# Mutations in a nanobody modelled against an archaeal RNA-binding protein

The starting design was a 114-residue nanobody that lay along a helical stretch of its target, an RNA-binding protein (possibly a single domain of it) from a Candidatus Diapherotrites archaeon. None of the binders described here was made or assayed, and all structures and effects on binding are predictions.

Target sequence: MCKVLVGKIVAIDGEFAIVDFRIAQKKAINKIANARLNDFVMVKGNLILEVLEKRQGKEMIEAQLQLARTEKKAKKKA

Starting design: QVQLVETGGGLVQPGGSLRLSCTASGFTSSDDLMTWYRQAPGKQRELVAVIFYELGWENYTDSVRGRFTISRDNTKNMVYLQMNSLKPEDTAVYYCNVLGSGSWGQGTQVTVSS

Here is the predicted structure of the unmutated complex.
Amino acid sequence: MCKVLVGKIVAIDGEFAIVDFRIAQKKAINKIANARLNDFVMVKGNLILEVLEKRQGKEMIEAQLQLARTEKKAKKKA
Amino acid sequence: QVQLVETGGGLVQPGGSLRLSCTASGFTSSDDLMTWYRQAPGKQRELVAVIFYELGWENYTDSVRGRFTISRDNTKNMVYLQMNSLKPEDTAVYYCNVLGSGSWGQGTQVTVSS
């Protein structure tokens, strides 16, 4: 089951784009969304689903990053 | 200013369930990110769940994923956290919040103990 993640477009390459999730970058299919450089996007698996409004995209990435930091602390204590 | 009141906490055995409720008074927008945080004794408050209602986006820490479900009822200005398969590690005071608001309620205590 693939999570829906939020990231920022940092490069466009034909039907593909490079999406920056802050802790990793991944190549994703841009054929449906047609996102542009610096857009914030929702991604499921390797498919870009939707372009987000900039303010909300920034807030969603920050929330996603906070959730990831919580998980790193828990794993270190294990 | 948004005022938040958390209810639904209690003492429960491992494997049990609780449903937390958050009543928001004041103005919230359907495009606000509503959150649940928790704070265990001696630890910093940490984000565990977030919902963006308008896009149907929700996310969780991996430690609660599949066990906890955040939801929002905009008609009642309510946010919920359904907690299933509770573990002792889930023991904490739970707070709801509007992401970035800086306003906190008193929270609701959840204690998971055999």
């Amino acid at each position: 089951m693939c999570k829906v993640l939020v990231g920022k477009i940092v490069a466009i390459d034909g039907e593909f784009a490079i999406v920056d999730f802050r802790i990793a970058q991944k190549k994703a299919i841009n054929k449906i969304a047609n996102a542009r450089l610096n857009d914030f996007v929702m991604v499921k698996g390797n498919l870009i689903l939707e372009v987000l409004e900039k303010r909300q995209g920034k807030e969603m990435i920050e929330a996603q990053l906070q959730l990831a930091r919580t998980e790193k602390k828990a794993k270190k204590k294990a | 200013q948004v005022q938040l009141v958390e209810t639904g906490g209690g003492l429960v055995q491992p494997g049990g369930s609780l449903r937390l409720s958050c009543t928001a008074s004041g103005f919230t927008s359907s495009d606000d990110l509503m959150t649940w945080y928790r704070q265990a004794p001696g630890k910093q408050r940490e984000l565990v769940a977030v919902i963006f209602y308008e896009l149907g986006w929700e996310n969780y820490t991996d430690s609660v994923r599949g066990r906890f479900t955040i939801s929002r009822d905009n008609t009642k200005n309510m946010v919920y956290l359904q907690m299933n398969s509770l573990k002792p590690e889930d023991t904490a005071v739970y707070y709801c919040n509007v992401l970035g608001s800086g306003s906190w309620g008193q929270g609701t205590q959840v204690t998971v103990s055999s």

Residues are numbered sequentially along each chain, without an antibody numbering scheme. Of the binder's three variable loops (CDR1 to CDR3), CDR2 was the most engaged. Its Phe52 rested against target Gln56 and Met60 on the helix, and its Leu55 met target Met42 on a strand. Binder Trp57 bridged these surfaces, contacting target Val4, Val6, Met42 and Met60 and hydrogen bonding to the Val4 backbone. In CDR1, Asp31 formed a salt bridge with target Arg55, while the framework covered target Leu67 and Thr70 farther along the helix.

Each candidate was built from, and compared with, the best design up to that point, called the working design.

## F52L+L55I+L99F

The candidate carrying F52L+L55I+L99F was predicted to weaken binding and was set aside. It replaced the binder's aromatic ring beside target Gln56 and Met60, moved the branch point of the side chain facing target Met42, and enlarged CDR3 Leu99, which had only grazed target Glu59 and Ala63. The candidate could not be placed reliably on the target, so its new contacts were unknown. All three positions remained hydrophobic, suggesting a problem of shape.

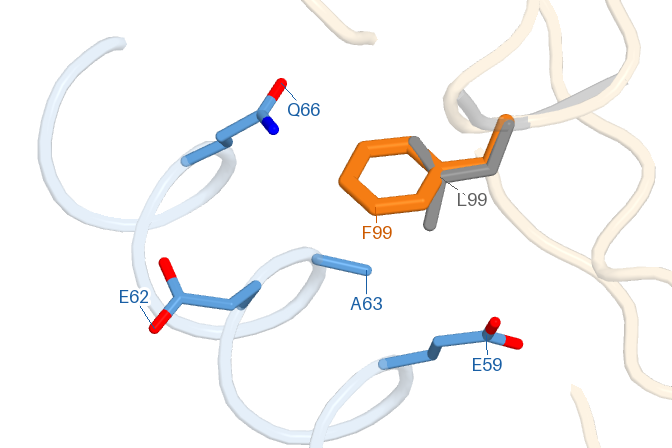
L99F overlaid on the earlier pose, with the old side chain in gray, the new one in orange, and target Glu59, Glu62, Ala63 and Gln66 in blue. Only one of the repeated predictions is pictured each time, with dashes for its possible hydrogen bonds; the text follows the consensus of the predictions, so the two can differ.

## D31Y+W57F+N59M

D31Y+W57F+N59M was predicted to impair binding, leaving the starting design in place. Binder Tyr31 lacked the charge that had paired with target Arg55, and Phe57 lacked the indole NH that can donate a hydrogen bond to the target backbone. Binder Met59 replaced an asparagine lying against target Leu67. Lost polar interactions were a plausible cause, but no dependable model of the complex emerged to confirm it.

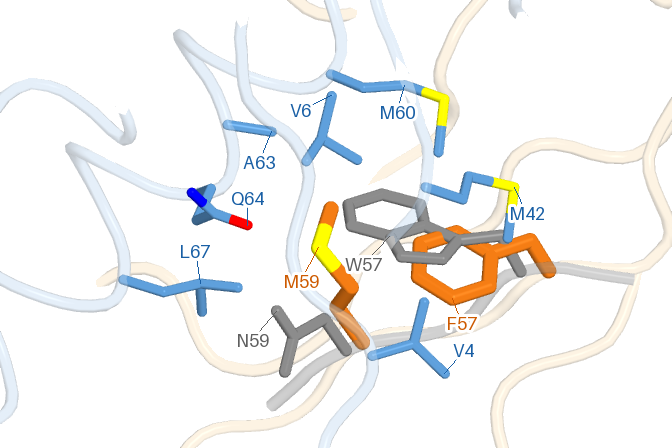
W57F and N59M with target Val4, Val6, Met42, Met60 and Leu67.

## D31S+L99W

Together, D31S+L99W were predicted to strengthen binding, and the candidate became the working design. Binder Ser31 gave up the salt bridge to target Arg55 and the hydrogen bond to Gln56, which it now only brushed. In CDR3, Trp99 spread across target Glu59, Glu62, Ala63 and Gln66, a patch that leucine had scarcely reached. Alanine leaves room on a helix face, and a broad indole can cover both it and the carbon chains of its longer neighbours. That packing probably drove the gain, although neither mutation was examined alone.

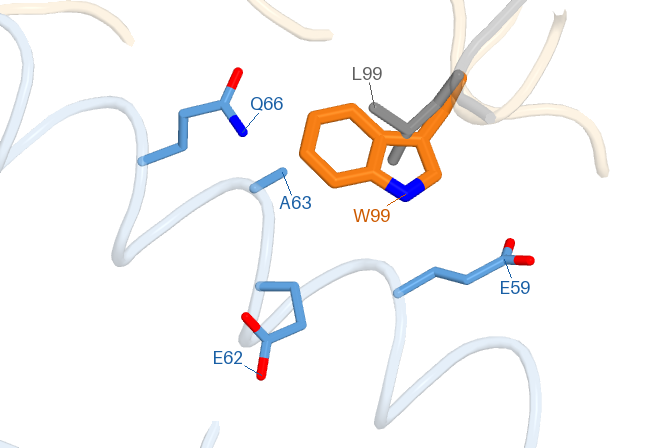
L99W with target Glu59, Glu62, Ala63 and Gln66.

## E54K+E58T+G102T

The combination E54K+E58T+G102T was predicted to improve binding and was carried forward. Binder positions 54 and 58 in CDR2 and 102 in CDR3 made no consistent contact with the target before or after, so contacts did not explain the result. Removing two glutamates and adding a lysine made the binder more positive, which may have suited the glutamates around the target site.

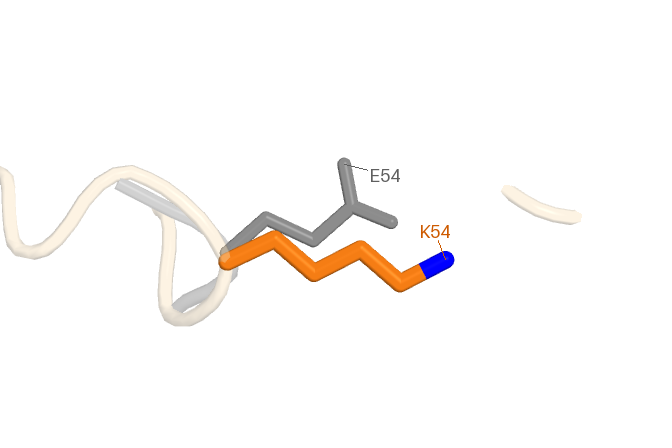
E54K, with no target residue near enough to be drawn.

## L33M+F52P+W99L

L33M+F52P+W99L was predicted to weaken binding sharply and was not kept. Returning binder position 99 to leucine removed the indole from the target helix. Proline at binder position 52 removed the ring next to target Gln56 and Met60 and constrained the backbone, while Met33 replaced a leucine touching target Glu59. With the candidate's placement uncertain, the loss of Trp99 was only one possible cause.

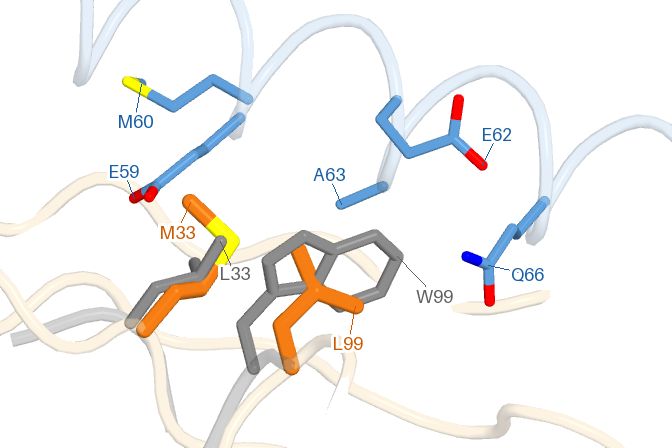
W99L and L33M beside target Glu59, Met60, Glu62, Ala63 and Gln66.

## S31D+F52L

The pair S31D+F52L was predicted to impair binding severely, and the working design stood. Binder Ser31 had been in light contact with target Glu59, so restoring aspartate may have brought like charges together. Binder Leu52 may also have fitted target Gln56 and Met60 less well than the flat phenylalanine ring. Both explanations rested on the earlier contacts, because the candidate settled into no clear binding position.

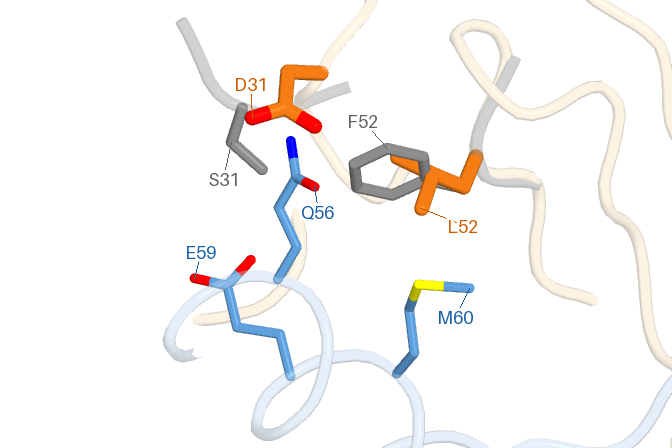
F52L and S31D superimposed on the earlier pose, with target Gln56, Glu59 and Met60.

## L55V+W57N+W99F

Introducing L55V+W57N+W99F was predicted to weaken binding greatly, and the candidate was dropped. Binder Trp57 had been anchored among target Val4, Val6, Met60 and Gln64, a largely hydrophobic site that a small, polar asparagine would be unlikely to fill. The other mutations shrank the side chains facing target Met42 and Ala63. No trustworthy complex was obtained, and the three effects could not be separated.

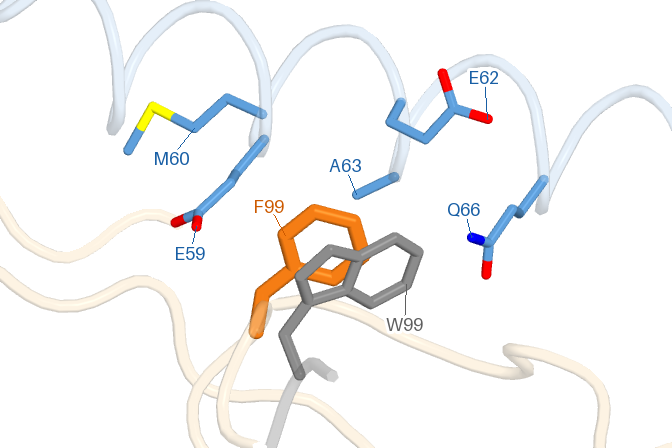
W99F with target Glu59, Met60, Glu62, Ala63 and Gln66.

## L55V

On its own, L55V was predicted to improve binding, and it entered the working design. Binder Leu55 had contacted target Met42 and Met60, whereas the shorter valine met Met42 and Leu52. Elsewhere, binder Ser31 gained a backbone hydrogen bond to target Gln56, suggesting that the loops had resettled. The result also implied that the preceding candidate had suffered from losing one or both tryptophans.

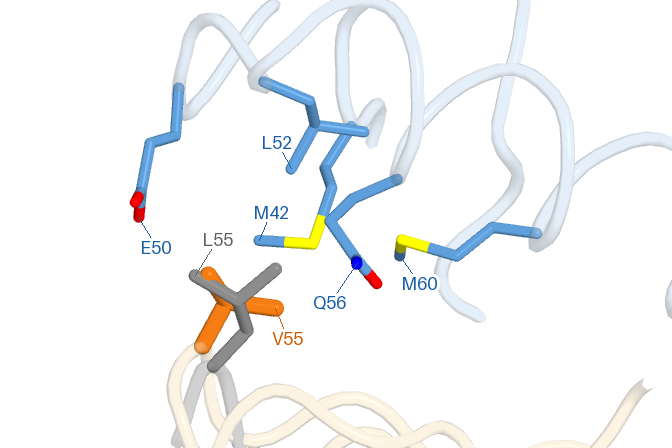
L55V among target Met42, Glu50, Leu52, Gln56 and Met60.

## L33H+F52L+W99Y

With L33H+F52L+W99Y, binding was predicted to weaken substantially, so none of these mutations was retained. The binder received a polar histidine near target Glu59, a leucine in place of the ring at target Met60, and a smaller aromatic group where Trp99 had covered the helix. Its orientation on the target was unresolved. Every candidate containing F52L had fared poorly, but always in the company of other mutations.

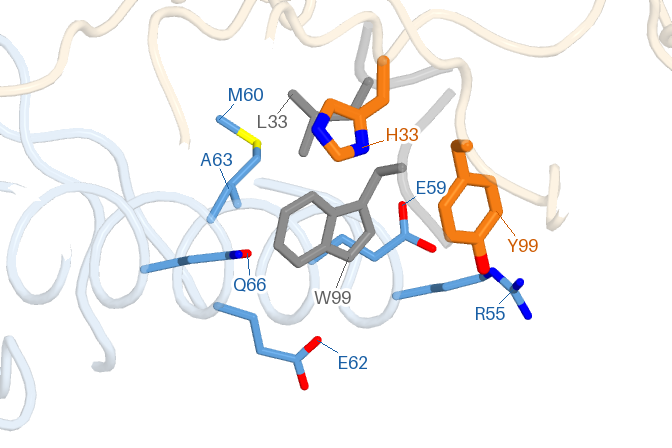
W99Y and L33H overlaid on the earlier pose, with target Arg55, Glu59, Met60, Glu62, Ala63 and Gln66.

## V55N+N59K

V55N+N59K was predicted to impair binding heavily and was discarded. Both CDR2 positions had faced hydrophobic target residues, with binder Val55 against Met42 and Leu52 and binder Asn59 against Leu67. Burying an amide or a charged amine without a polar partner costs favourable interactions with water. That could account for the result, although the new contacts could not be established.

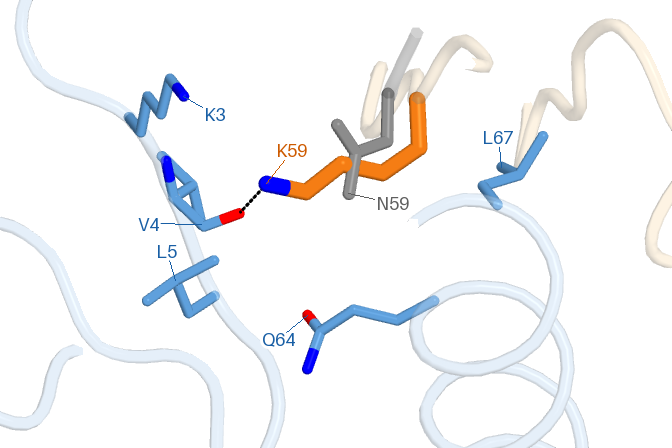
N59K with target Lys3, Val4, Leu5, Gln64 and Leu67.

## V55I+W57N+W99S

The candidate V55I+W57N+W99S was predicted to weaken binding by a wide margin and went no further. Isoleucine was a modest enlargement of the binder side chain beside target Met42 and Leu52. The other mutations put small polar groups in place of the indoles that had covered the target's Val4 region and helix face. These were the likelier cause, though the model gave no reliable arrangement to inspect.

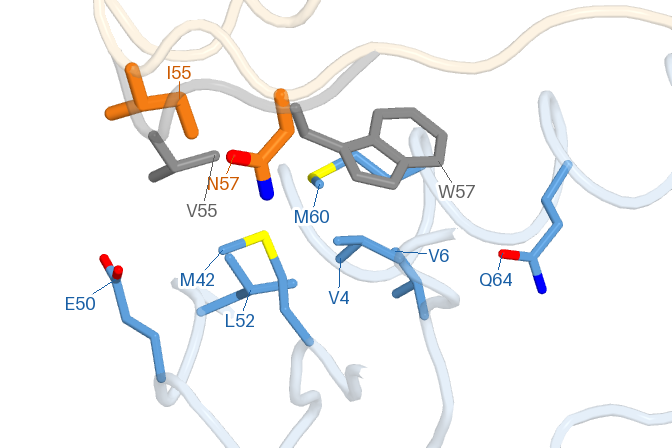
W57N and V55I superimposed on the earlier pose, with target Val4, Val6, Met42, Leu52 and Met60.

## F52A+V55Y+N59P

F52A+V55Y+N59P was predicted to strengthen binding and became the new working design. Binder Tyr55 kept the contacts with target Met42 and Leu52, extended to Glu50, Gln56 and Met60, and hydrogen bonded to the Glu53 backbone. Binder Ala52 still touched target Met60 but no longer Gln56. The smaller residue may have made room for the tyrosine, in effect moving an aromatic ring within CDR2.

Binder Pro59 stayed against target Leu67. Binder Leu33 gained contacts with target Gln56 and Met60, and binder Val50 shifted from target Leu67 to Ala63. The benefit could be assigned only to the mutations as a group.

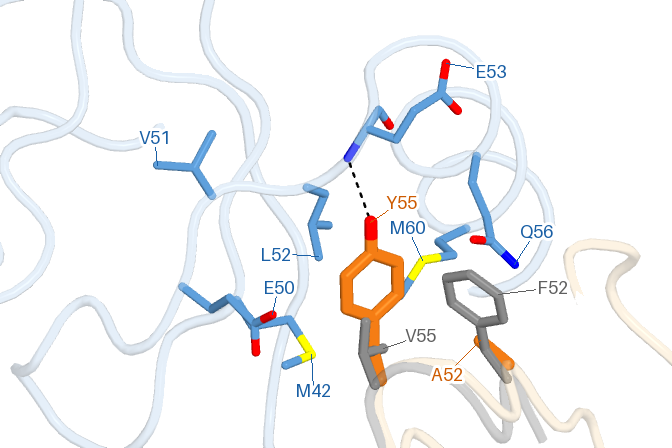
V55Y and F52A with target Met42, Glu50, Leu52, Glu53, Gln56 and Met60.

## S31D+Y55A+W99F

Combining S31D+Y55A+W99F was predicted to impair binding markedly, and the working design was unchanged. Binder Ala55 lost the tyrosine's contacts and touched target Val4 instead, while binder Phe99 lay against target Glu59 and Met60. Binder position 31 lost its backbone hydrogen bond to target Gln56, and its new carboxylate sat near the like charge of target Glu50. These different partners suggested that the whole nanobody had shifted to a less favourable position.

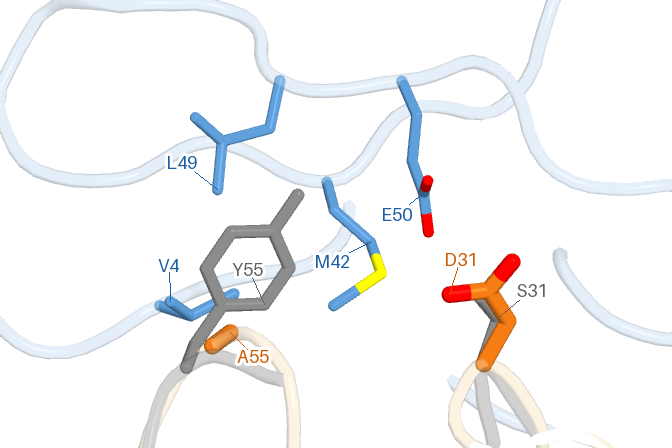
Y55A and S31D, with the earlier binder overlaid on the new pose beside target Val4, Met42, Leu49 and Glu50.

## S31Y+L33W+W99Y

S31Y+L33W+W99Y was predicted to weaken binding severely and was not adopted. Binder Ser31 and Leu33 already lay close to the target helix, around Gln56, Glu59 and Met60, so large rings there may have caused crowding. Tyrosine at binder position 99 also offered less surface than tryptophan. The complex was too uncertain to distinguish these possibilities.

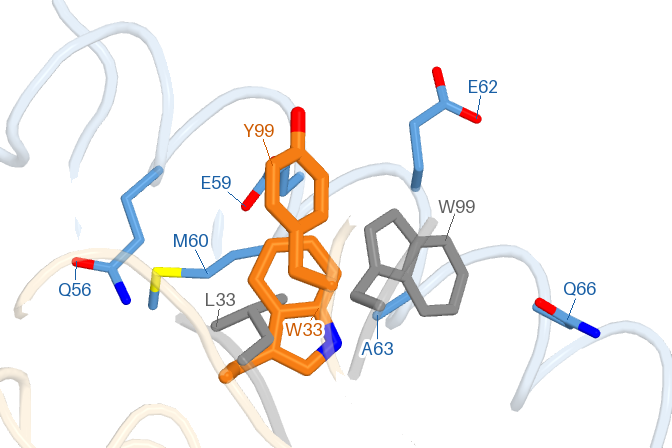
W99Y and L33W overlaid on the earlier pose, with target Gln56, Glu59, Met60, Glu62, Ala63 and Gln66.

## S31V+D32W

S31V+D32W was predicted to leave binding about the same and was not carried forward. Binder Asp32 had only skimmed target Gln56, whereas Trp32 lay against Gln56, Glu59 and Met60 and hydrogen bonded to Glu59. Binder Lys54 and Tyr55 also gained hydrogen bonds to target Gln56. However, binder position 31 lost its backbone hydrogen bond, and Leu33 parted from target Gln56 and Met60. The tryptophan appeared largely to take over surface that was already covered.

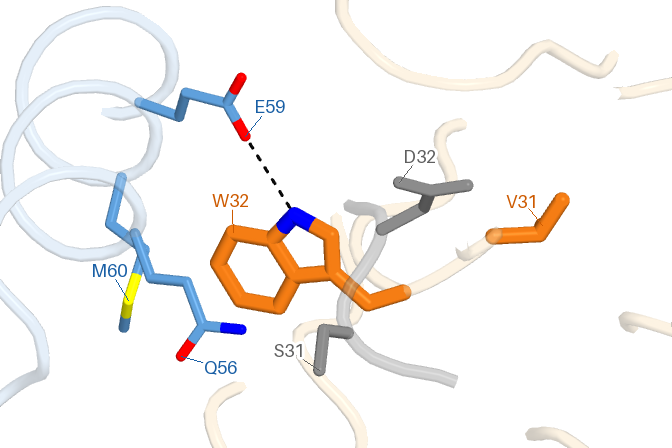
D32W and S31V beside target Gln56, Glu59 and Met60.

## Y55F+W57F

The mutations Y55F+W57F were predicted to impair binding greatly and were rejected. Binder Phe55 preserved the tyrosine's packing but lost the hydrogen bond to the backbone of target Glu53. Binder Phe57 lost the bond to the backbone of target Val4, along with contacts to Met42 and Gln64. The salt bridge between binder Asp62 and target Lys3 also disappeared. Aromatic bulk alone thus seemed insufficient, pointing to a role for the hydroxyl, the indole or both.

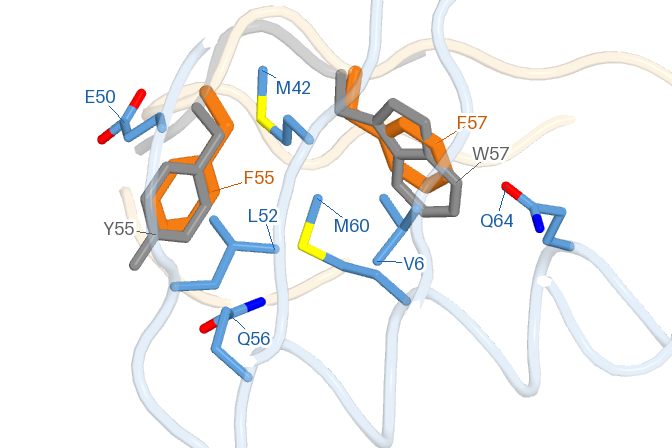
Y55F and W57F with target Val6, Met42, Glu50, Leu52, Gln56, Met60 and Gln64.

## L33M

L33M was predicted to make little difference to binding, and leucine was retained. Binder Met33 kept the contacts with target Glu59 and Met60 but lost Gln56, while binder Trp57 picked up target Ala63. The position appeared to tolerate another hydrophobic residue of similar size, which suggested that F52P or W99L lay behind the earlier L33M+F52P+W99L result.

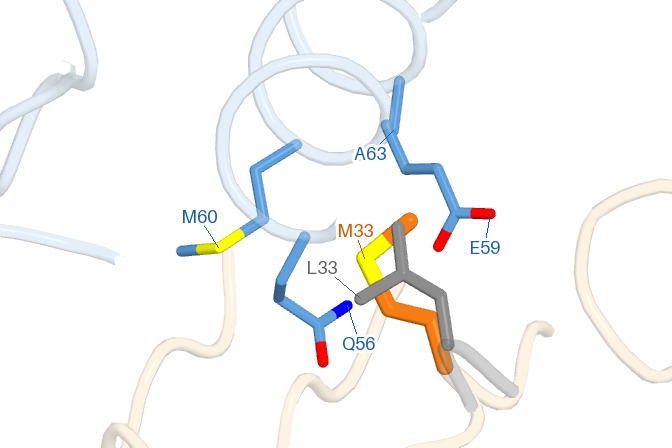
L33M with target Gln56, Glu59, Met60 and Ala63.

## The final design

The best design overall was the one produced by F52A+V55Y+N59P. Relative to the start it carried D31S+F52A+E54K+L55Y+E58T+N59P+L99W+G102T, which together were predicted to strengthen binding greatly, and its interface was modelled with confidence.

Final design: QVQLVETGGGLVQPGGSLRLSCTASGFTSSSDLMTWYRQAPGKQRELVAVIAYKYGWTPYTDSVRGRFTISRDNTKNMVYLQMNSLKPEDTAVYYCNVWGSTSWGQGTQVTVSS

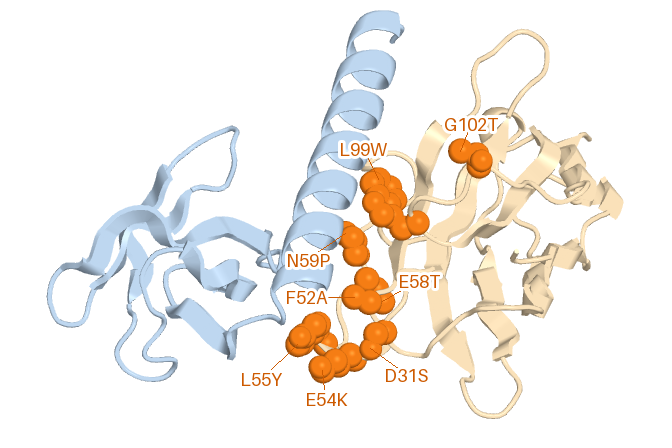
The final complex, with the target in pale blue, the binder in pale orange, and side chains that differ from the start as orange spheres.

## What the predictions favoured against this target

The predictions favoured an interface carried by three large aromatic residues on the binder. Trp99 covered the target helix around Ala63. Tyr55 and Trp57 occupied the hydrophobic surface around target Met42 and Met60, each also hydrogen bonding to the target backbone, at Glu53 and Val4 respectively. Tyr55 was favoured in combination with a small Ala52 and with Pro59 against target Leu67.

Around this core, the preferred binder had a small, neutral residue at position 31 and a medium-sized hydrophobic one at 33, with less negative charge outside the contact area as a possible further benefit. Its framework supported the far end of the helix and paired Asp62 with target Lys3.

The predictions argued against replacing either binder tryptophan with something smaller, or exchanging Tyr55 and Trp57 together for phenylalanines. They also disfavoured candidates that restored binder Asp31 or introduced Leu52, Asn55 or Lys59, although these mutations appeared only in combinations. Adding bulk at binder position 32, over target surface that was already covered, brought no clear gain in predicted binding.